Scientist: How does an antibody grip a site where an exposed tryptophan sits among glutamates and arginines, so that a charge suited to one neighbour may repel the next? The target is a bacterial SCP orthologue domain-containing protein from Propionibacteriaceae.

Its sequence is: MVVDLALEELATAERAAMTESVRALTQVLTERYPGRTIEVRIPPYAAVQVGALSAGPSHTRGTPPNVVEFAPETFWELATGRQSWQRAAASGTLTFSGVHAGETARMFPIVKIR

The starting antibody Fv is: VH: EVQLVQSGAEVKKPGSSVKVSCKASGYTGEFSYISWVRQAPGQGLEWMGEIFTVFKRTYYAQKFQGRVTITADESTSTAYMELSSLRSEDTAVYYCARADGLLAGVLPYWGQGTLVTVSS VL: NFMLTQPHSVSESPGKTVTISCTRSSGDIGDGDVQWYQQRPGSAPTTVIYRGNQRSSGVPDRFSGSIDSSSNSASLTISGLKTEDEADYYCQSYDADDKDIVFGGGTKLTVL

The two are predicted to dock like this:
């Protein structure tokens, strides 16, 4: 998926520190997938909330939190398409829990470098 | 403007190791990957591996796993490639190339190359 | 992982057009982006096309790149050939599953 806004944000990220780059990319995620269903964490740089793609509130009361945690370089590589979700999950640099957290796979890449 | 300047040519004996340096100047964003690519005489380009400079995370081509070590020194903006247990077939020009984090897998900036000759 | 196959050599006369192919053995040619590098004897490679069809700064309009999903291939087309275009040309793609940079075998272009 190619997004014109993402190209401009990626160019900004290239000129900024890793912290600013991760925060810019997570801001794009919150804009594309608004909601508070899944917590996306990239310690120590960012933590944001995004909406589940399947968005069915079947029984959200008291359910375990949906969390996806990335090593920072893994987040960058997933965001830019340098690594696949399957490889990242298998390598242990990406972990997730909760019934909706796996839906995050479909949010990547954030920037298709085209 | 990004420039990559590599160390000079080397002549090595079989069984020894070589360490080639690659100094980057100009744009040096923390999201750069430094790749190493070699080219034996009359042959094509062969990717050896890369380092993500911010976290010094390395990725090596399977063929070179165990013989190649790629490192970086951020204070001098220099990356290094060390190849051990040299054989005559390791005679090649060794290039560093900078892959910007925005351009996944694209190698827009190349060093001038370092000839390593392995002979008895 | 996959291989990229190029013709070993191509030749054509000045002023004519040549197309150099780059065929991917498995998976989709569009998944890994395709770059093209020009290498003159004794020199480092330089990027002429990146991401399938984008020209690098300073590269003349007569160089163009394209992707053909039906043949699972990329192409570099050089029109208005000049003797200075004589070089080796490499295609290259990226394998996000194996985190490998994959080069084609290279094509020697001769301008006669």
């Amino acid at each position: 998926m190619v997004v014109d806004l993402a190209l401009e944000e990626l160019a900004t990220a290239e000129r900024a520190a890793m912290t600013e780059s991760v925060r810019a990319l997570t801001q794009v995620l919150t804009e594309r997938y608004p909601g508070r269903t899944i917590e996306v964490r990239i310690p120590p740089y960012a933590a944001v909330q995004v909406g589940a793609l399947s968005a069915g509130p079947s029984h959200t009361r008291g359910t375990p939190p949906n969390v996806v945690e990335f090593a920072p370089e893994t987040f960058w590589e997933l965001a830019t398409g340098r690594q696949s979700w399957q490889r990242a999950a298998a390598s242990g640099t990406l972990t997730f829990s909760g019934v909706h957290a796996g839906e995050t796979a479909r949010m990547f890449p954030i920037v298709k470098i085209r | 403007e990004v420039q990559l300047v590599q160390s000079g040519a080397e002549v090595k004996k079989p069984g020894s190791s070589v360490k080639v340096s690659c100094k980057a100047s100009g744009y040096t964003g923390e999201f750069s990957y430094i790749s190493w690519v070699r080219q034996a005489p009359g042959q094509g380009l062969e990717w050896m591996g890369e380092i993500f400079t911010v976290f010094k995370r390395t990725y090596y081509a399977q063929k070179f796993q165990g013989r190649v070590t790629i490192t970086a020194d951020e204070s001098t903006s220099t990356a290094y490639m060390e190849l051990s247990s040299l054989r005559s077939e390791d005679t090649a020009v060794y290039y560093c190339a900078r892959a910007d984090g925005l351009l996944a897998g694209v190698l827009p900036y190349w060093g001038q190359g370092t000839l390593v000759t392995v002979s008895s | 992982n996959f291989m990229l196959t190029q013709p070993h050599s191509v030749s054509e006369s000045p002023g004519k057009t040549v197309t150099i192919s780059c065929t991917r053995s498995s998976g989709d040619i569009g998944d890994g982006d395709v770059q093209w590098y020009q290498q003159r004897p004794g020199s480092a490679p330089t990027t002429v096309i990146y991401r399938g069809n984008q020209r690098s700064s300073g590269v003349p309009d007569r160089f163009s790149g394209s992707i053909d999903s039906s043949s699972n291939s990329a192409s570099l087309t050089i029109s208005g050939l000049k003797t200075e275009d004589e070089a080796d040309y490499y295609c290259q793609s990226y394998d996000a599953d194996d985190k490998d940079i994959v080069f084609g075998g290279g094509t020697k272009l001769t301008v006669l």

Colleague: The structures and binding outcomes here are all computed predictions, and none comes from an assay. Numbering runs sequentially along each chain. Binder residues carry VH or VL, and the others belong to the target.

Scientist: How does changing VH tyrosine 33 to glutamate, in CDR-H1, rank against the start?

Colleague: Far below it in predicted binding. The tyrosine hydrogen-bonds to Glu77 and rests against Arg82. The variant has no reliable bound structure, but I infer that losing the ring and putting an acid beside Glu77 is costly.

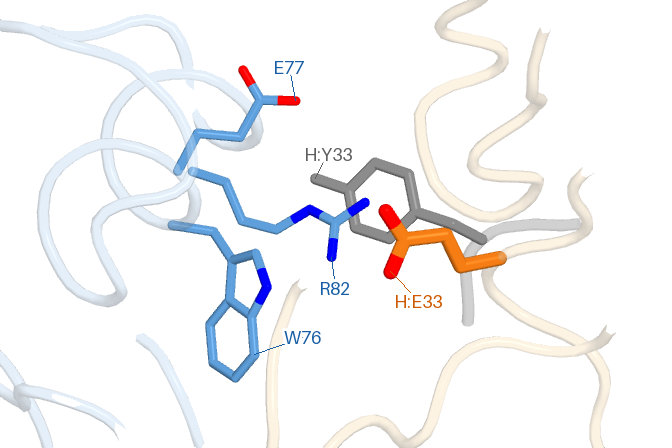
VH tyrosine 33 to glutamate is overlaid on the earlier pose, old side chain gray and new orange, with target Trp76, Glu77 and Arg82 in blue. In every panel, a dashed line is a polar contact in that particular model; the text follows the consensus of the predictions, so the two can differ.

Scientist: Does that same change do anything to binding alongside VH phenylalanine 52 to glycine in CDR-H2 and VH glycine 105 to alanine in CDR-H3?

Colleague: Yes, the combination greatly weakens predicted binding. The phenylalanine lies against Glu73 and Trp76, while VH Gly105 only grazes Arg82. Removing another ring probably leaves a gap, but the variant can't be placed with confidence, and the glutamate alone already does badly.

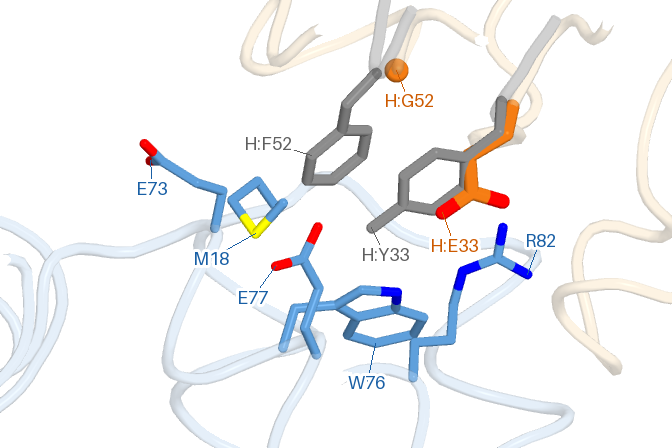
VH tyrosine 33 to glutamate and phenylalanine 52 to glycine are overlaid on the earlier pose near target Glu73, Trp76, Glu77 and Arg82.

Scientist: Is it likely to hurt if VH glycine 29 goes to tyrosine in CDR-H1, with VL tyrosine 94 to arginine and VL aspartate 97 to threonine in CDR-L3?

Colleague: Yes, it is predicted to hurt badly. VH Gly29 hardly reaches Glu14, but VL Tyr94 leans on Arg82 and hydrogen-bonds to its backbone, and VL Asp97 hydrogen-bonds to Ser84 and Arg87. An arginine might repel Arg82, though with no trustworthy pose and simultaneous changes, I can't assign blame.

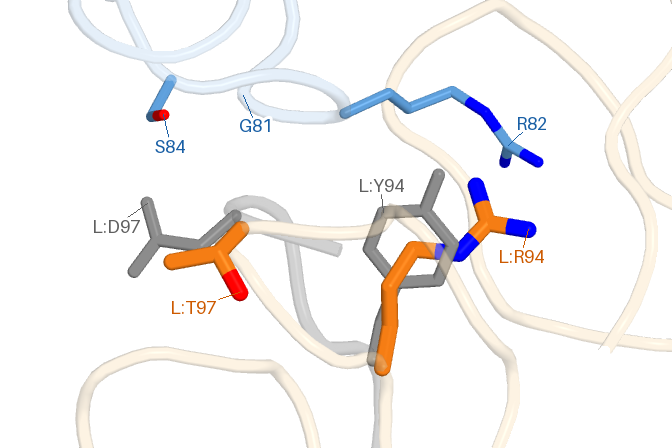
VL tyrosine 94 to arginine and aspartate 97 to threonine are overlaid on the earlier pose near target Gly81, Arg82 and Ser84.

Scientist: Rate VL arginine 51 to phenylalanine, in CDR-L2.

Colleague: Very harmful, by prediction. The arginine packs against Ile113. A phenyl ring might seem a good partner for isoleucine, yet no convincing complex emerges, and the old contact doesn't explain why.

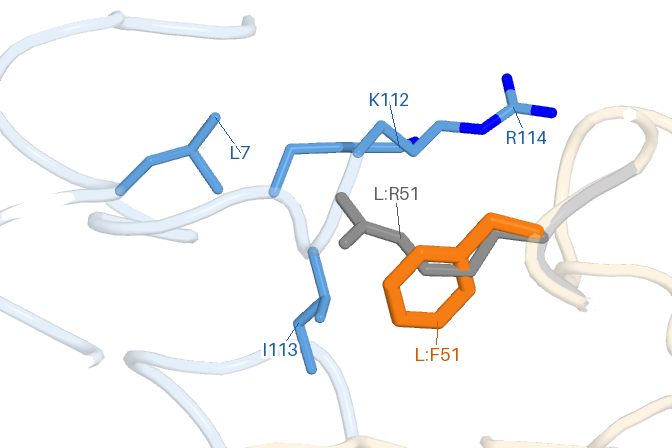
VL arginine 51 to phenylalanine is overlaid on the earlier pose near target Lys112, Ile113 and Arg114.

Scientist: Where does VH alanine 104 to aspartate, in CDR-H3, rank?

Colleague: Far below the running best, still the starting design, in computed binding. The alanine sits against Arg82. An acid could in principle pair with that arginine, but the variant's placement is uncertain. Perhaps the space is too tight, or too shielded from water, for a carboxylate.

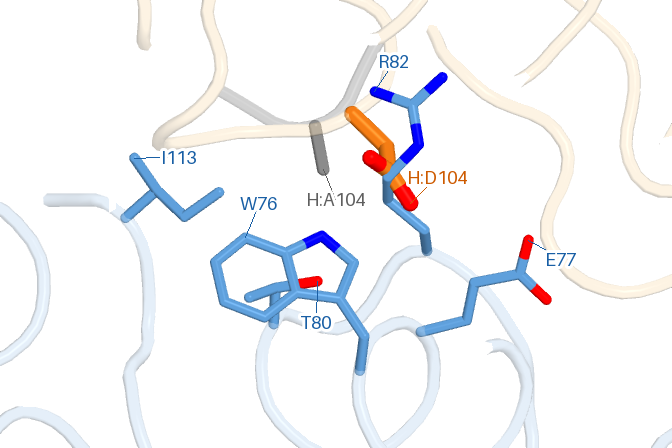
VH alanine 104 to aspartate is overlaid on the earlier pose near target Trp76, Glu77, Thr80 and Arg82.

Scientist: Does VL glycine 52 to aspartate, in CDR-L2, do anything at all?

Colleague: Yes, it strengthens predicted binding and is carried forward. The glycine only brushes Arg114, whereas the aspartate forms a salt bridge with it. The likely benefit is a new charge pair gained without giving up an existing side chain.

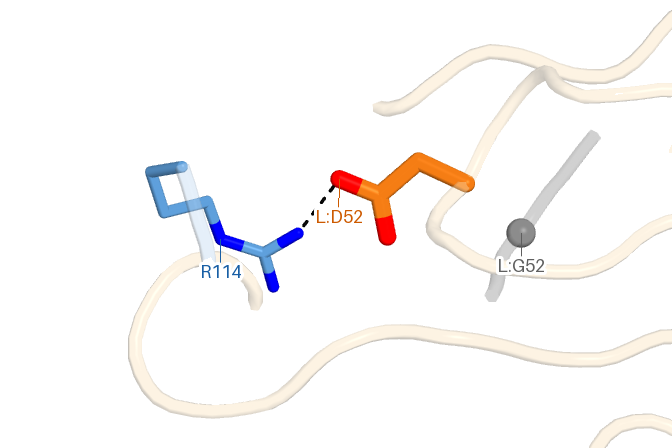
VL glycine 52 to aspartate is shown with target Arg114.

Scientist: Would VL lysine 99 to arginine, in CDR-L3, hurt the interaction?

Colleague: No, it is expected to help, and it joins the running best. Both residues form a salt bridge with Glu77 and lie against Gln83 and Arg87. The arginine gives up a hydrogen bond to the Arg82 backbone and comes near that residue's positive charge, but VH Tyr33 and VH Tyr59 now pack against Glu77. A snugger fit there may outweigh the losses.

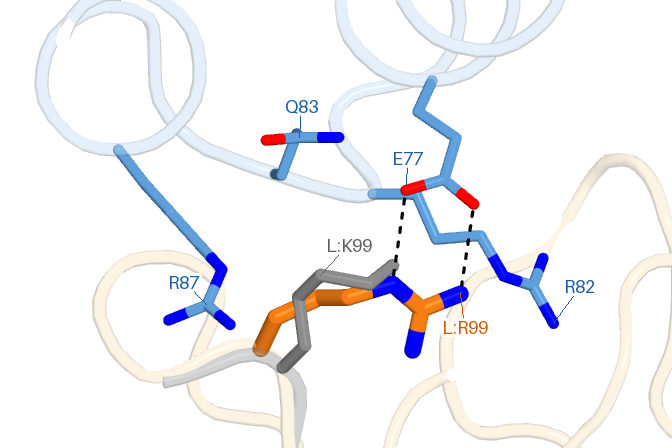
VL lysine 99 to arginine is shown with target Glu77, Arg82, Gln83 and Arg87.

Scientist: Rate a step combining VH aspartate 100 to asparagine and VH leucine 102 to valine, both in CDR-H3, with VL arginine 99 to asparagine.

Colleague: Very harmful to modelled binding. VH Asn100 removes a like charge near Glu14 but loses a backbone hydrogen bond to Arg82. The valine, like the leucine, touches Trp76. VL Asn99 hydrogen-bonds to Arg87 and the Arg82 backbone but gives up the Glu77 salt bridge. That loss may matter even though VH Arg57 now pairs with Glu77, but no change is isolated.

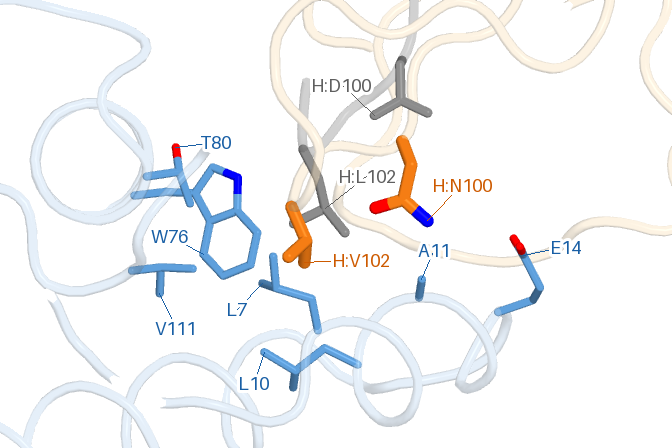
VH leucine 102 to valine and aspartate 100 to asparagine are shown with target Leu10, Ala11, Glu14 and Trp76.

Scientist: How should I rank VH glutamate 30 to valine in CDR-H1, VH tyrosine 59 to glutamine in CDR-H2 and VL arginine 99 to glutamate together?

Colleague: Below the running best, as predicted. The valine trades contacts with Ala17 and the Met18 backbone for packing against Arg15. The glutamine loses the tyrosine's hydrogen bond and packing with Glu77. VL Glu99 pairs with Arg87 but puts negative charge beside Glu77. Poorer partners for Glu77 are a plausible cause, though the effects can't be separated.

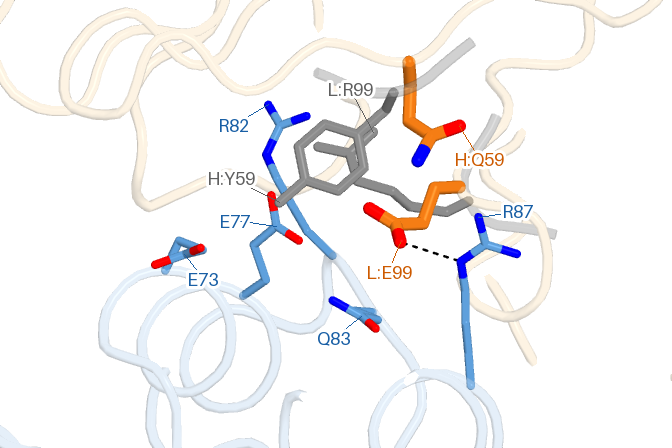
VL arginine 99 to glutamate and VH tyrosine 59 to glutamine are shown with target Glu77, Gln83 and Arg87.

Scientist: Does VH leucine 102 to phenylalanine affect binding?

Colleague: Not really, the prediction is about level, so leucine stays. The ring keeps the Trp76 contact and reaches Leu10, while VH Glu30 slips off Ala17. This hydrophobic patch seems to accept the extra bulk without rewarding it.

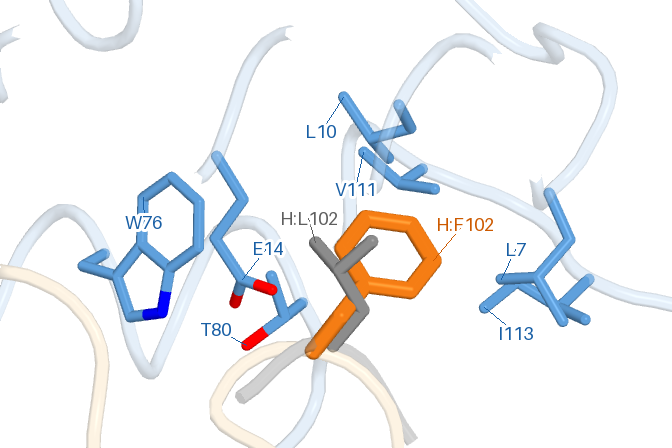
VH leucine 102 to phenylalanine is shown with target Leu7, Leu10, Trp76 and Val111.

Scientist: Is VH phenylalanine 31 to serine, in CDR-H1, likely to hurt?

Colleague: No, predicted binding stays about the same, and the change isn't kept. The phenylalanine touches Glu14, Met18, Ser21 and Trp76, and serine retains only Trp76. Meanwhile VH Leu102 reaches Glu14 and VL Asp97 regains a backbone hydrogen bond to Arg87, which may compensate.

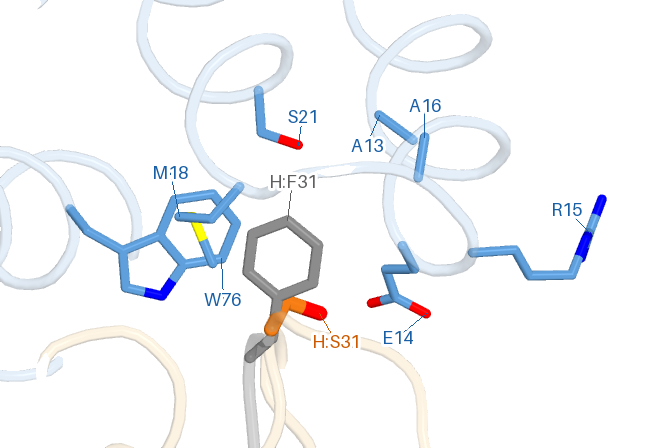
VH phenylalanine 31 to serine is shown with target Glu14, Met18, Ser21 and Trp76.

Scientist: Rate VH tyrosine 59 to asparagine with VH leucine 102 to tryptophan and, in CDR-L3, VL alanine 96 to aspartate.

Colleague: Strongly harmful, according to the prediction. The tyrosine holds Glu77, the leucine meets Trp76, and the alanine rests on Gln83 while its backbone bonds to that of Ser84. Asparagine may be too short or tryptophan too bulky, but without a dependable structure those are guesses.

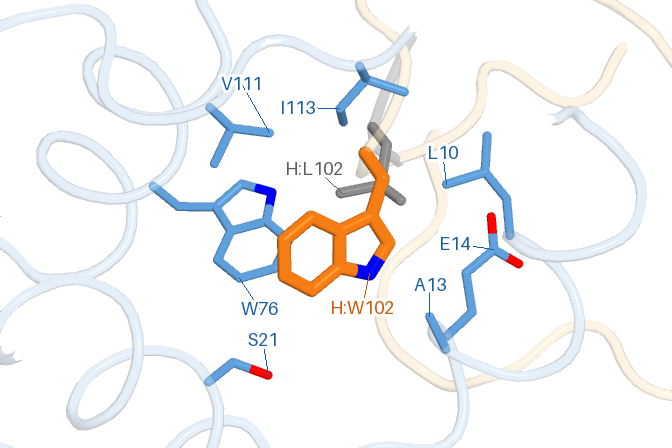
VH leucine 102 to tryptophan is overlaid on the earlier pose near target Leu10, Glu14, Trp76 and Val111.

Scientist: Where does VH phenylalanine 52 to histidine rank?

Colleague: Below the running best in modelled binding. Packing against Glu73 and Trp76 gives way to a glancing touch on Met18, and VH Glu50 loses its salt bridge with Arg82. Despite gains elsewhere, the smaller, more polar ring apparently covers this helix less well.

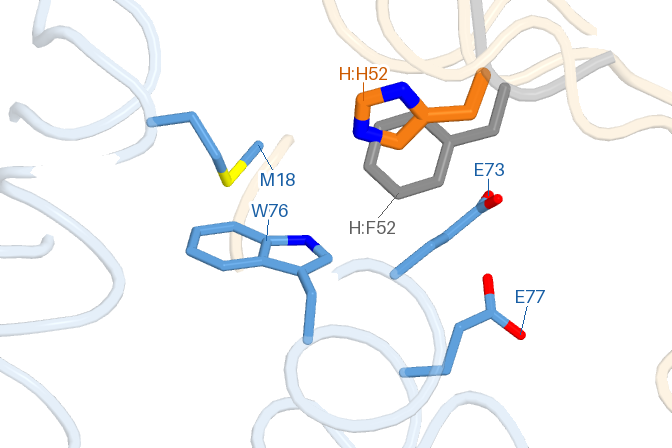
VH phenylalanine 52 to histidine is shown with target Met18, Glu73, Trp76 and Glu77.

Scientist: Does binding shift with VL tyrosine 94 to histidine, VL alanine 96 to proline and VL aspartate 100 to alanine, all in CDR-L3?

Colleague: Yes, it is predicted to strengthen, and this step becomes the running best. Histidine hydrogen-bonds to the Gly81 backbone in place of the tyrosine's contacts with Arg82. Proline keeps the alanine's contacts, adds packing against Ser84 and may stiffen the loop. VL position 100 has no steady target contact either way. VH Gly101 gains a backbone hydrogen bond to Arg82 as VH Glu50 loses its salt bridge there. The credit belongs to the set.

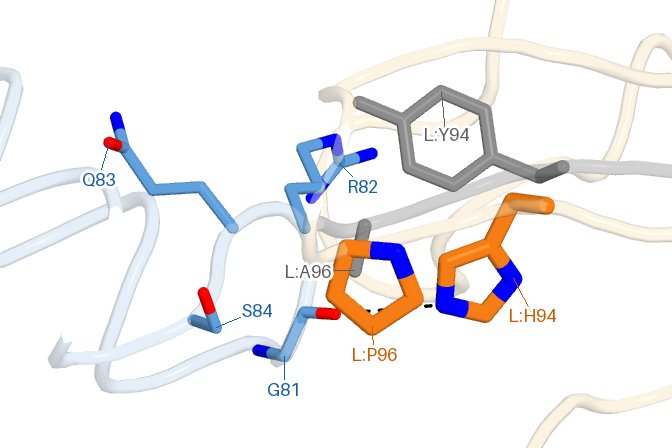
VL alanine 96 to proline and tyrosine 94 to histidine are shown with target Gly81, Arg82, Gln83 and Ser84.

Scientist: Which design is best overall?

Colleague: That one, carrying VL Asp52, VL His94, VL Pro96, VL Arg99 and VL Ala100. Its predicted binding is far better than the start's, with moderate confidence in the modelled interface.

Its sequence is: VH: EVQLVQSGAEVKKPGSSVKVSCKASGYTGEFSYISWVRQAPGQGLEWMGEIFTVFKRTYYAQKFQGRVTITADESTSTAYMELSSLRSEDTAVYYCARADGLLAGVLPYWGQGTLVTVSS VL: NFMLTQPHSVSESPGKTVTISCTRSSGDIGDGDVQWYQQRPGSAPTTVIYRDNQRSSGVPDRFSGSIDSSSNSASLTISGLKTEDEADYYCQSHDPDDRAIVFGGGTKLTVL

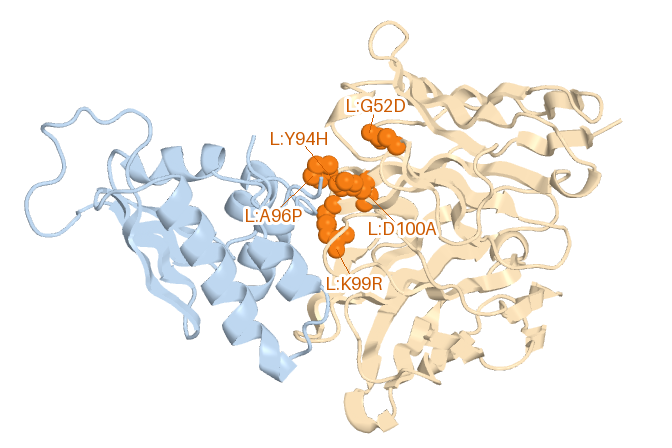
The whole final complex shows the target in pale blue, the binder in pale orange and the changed side chains as orange spheres.

Scientist: So what does this target want from a binder?

Colleague: The predictions favor aromatic cover over the helix bearing Glu73, Trp76 and Glu77, supplied by VH Tyr33, VH Phe52, VH Phe55 and VH Tyr59, with VH Arg57 and VL Arg99 pairing with its acids. They favor leucine or phenylalanine at VH 102 against Trp76, a small alanine at VH 104 against Arg82, and a CDR-L3 that hydrogen-bonds to the backbone at Gly81 and Ser84. An acid at VL 52 helps, although its Arg114 bridge isn't among the final model's main contacts. VH 31 can do without its ring.

They disfavor acids at VH 33 and VH 104, histidine at VH 52 and phenylalanine in place of VL Arg51. Removing the positive charge at VL 99 also looks risky, though that evidence comes only from combined changes.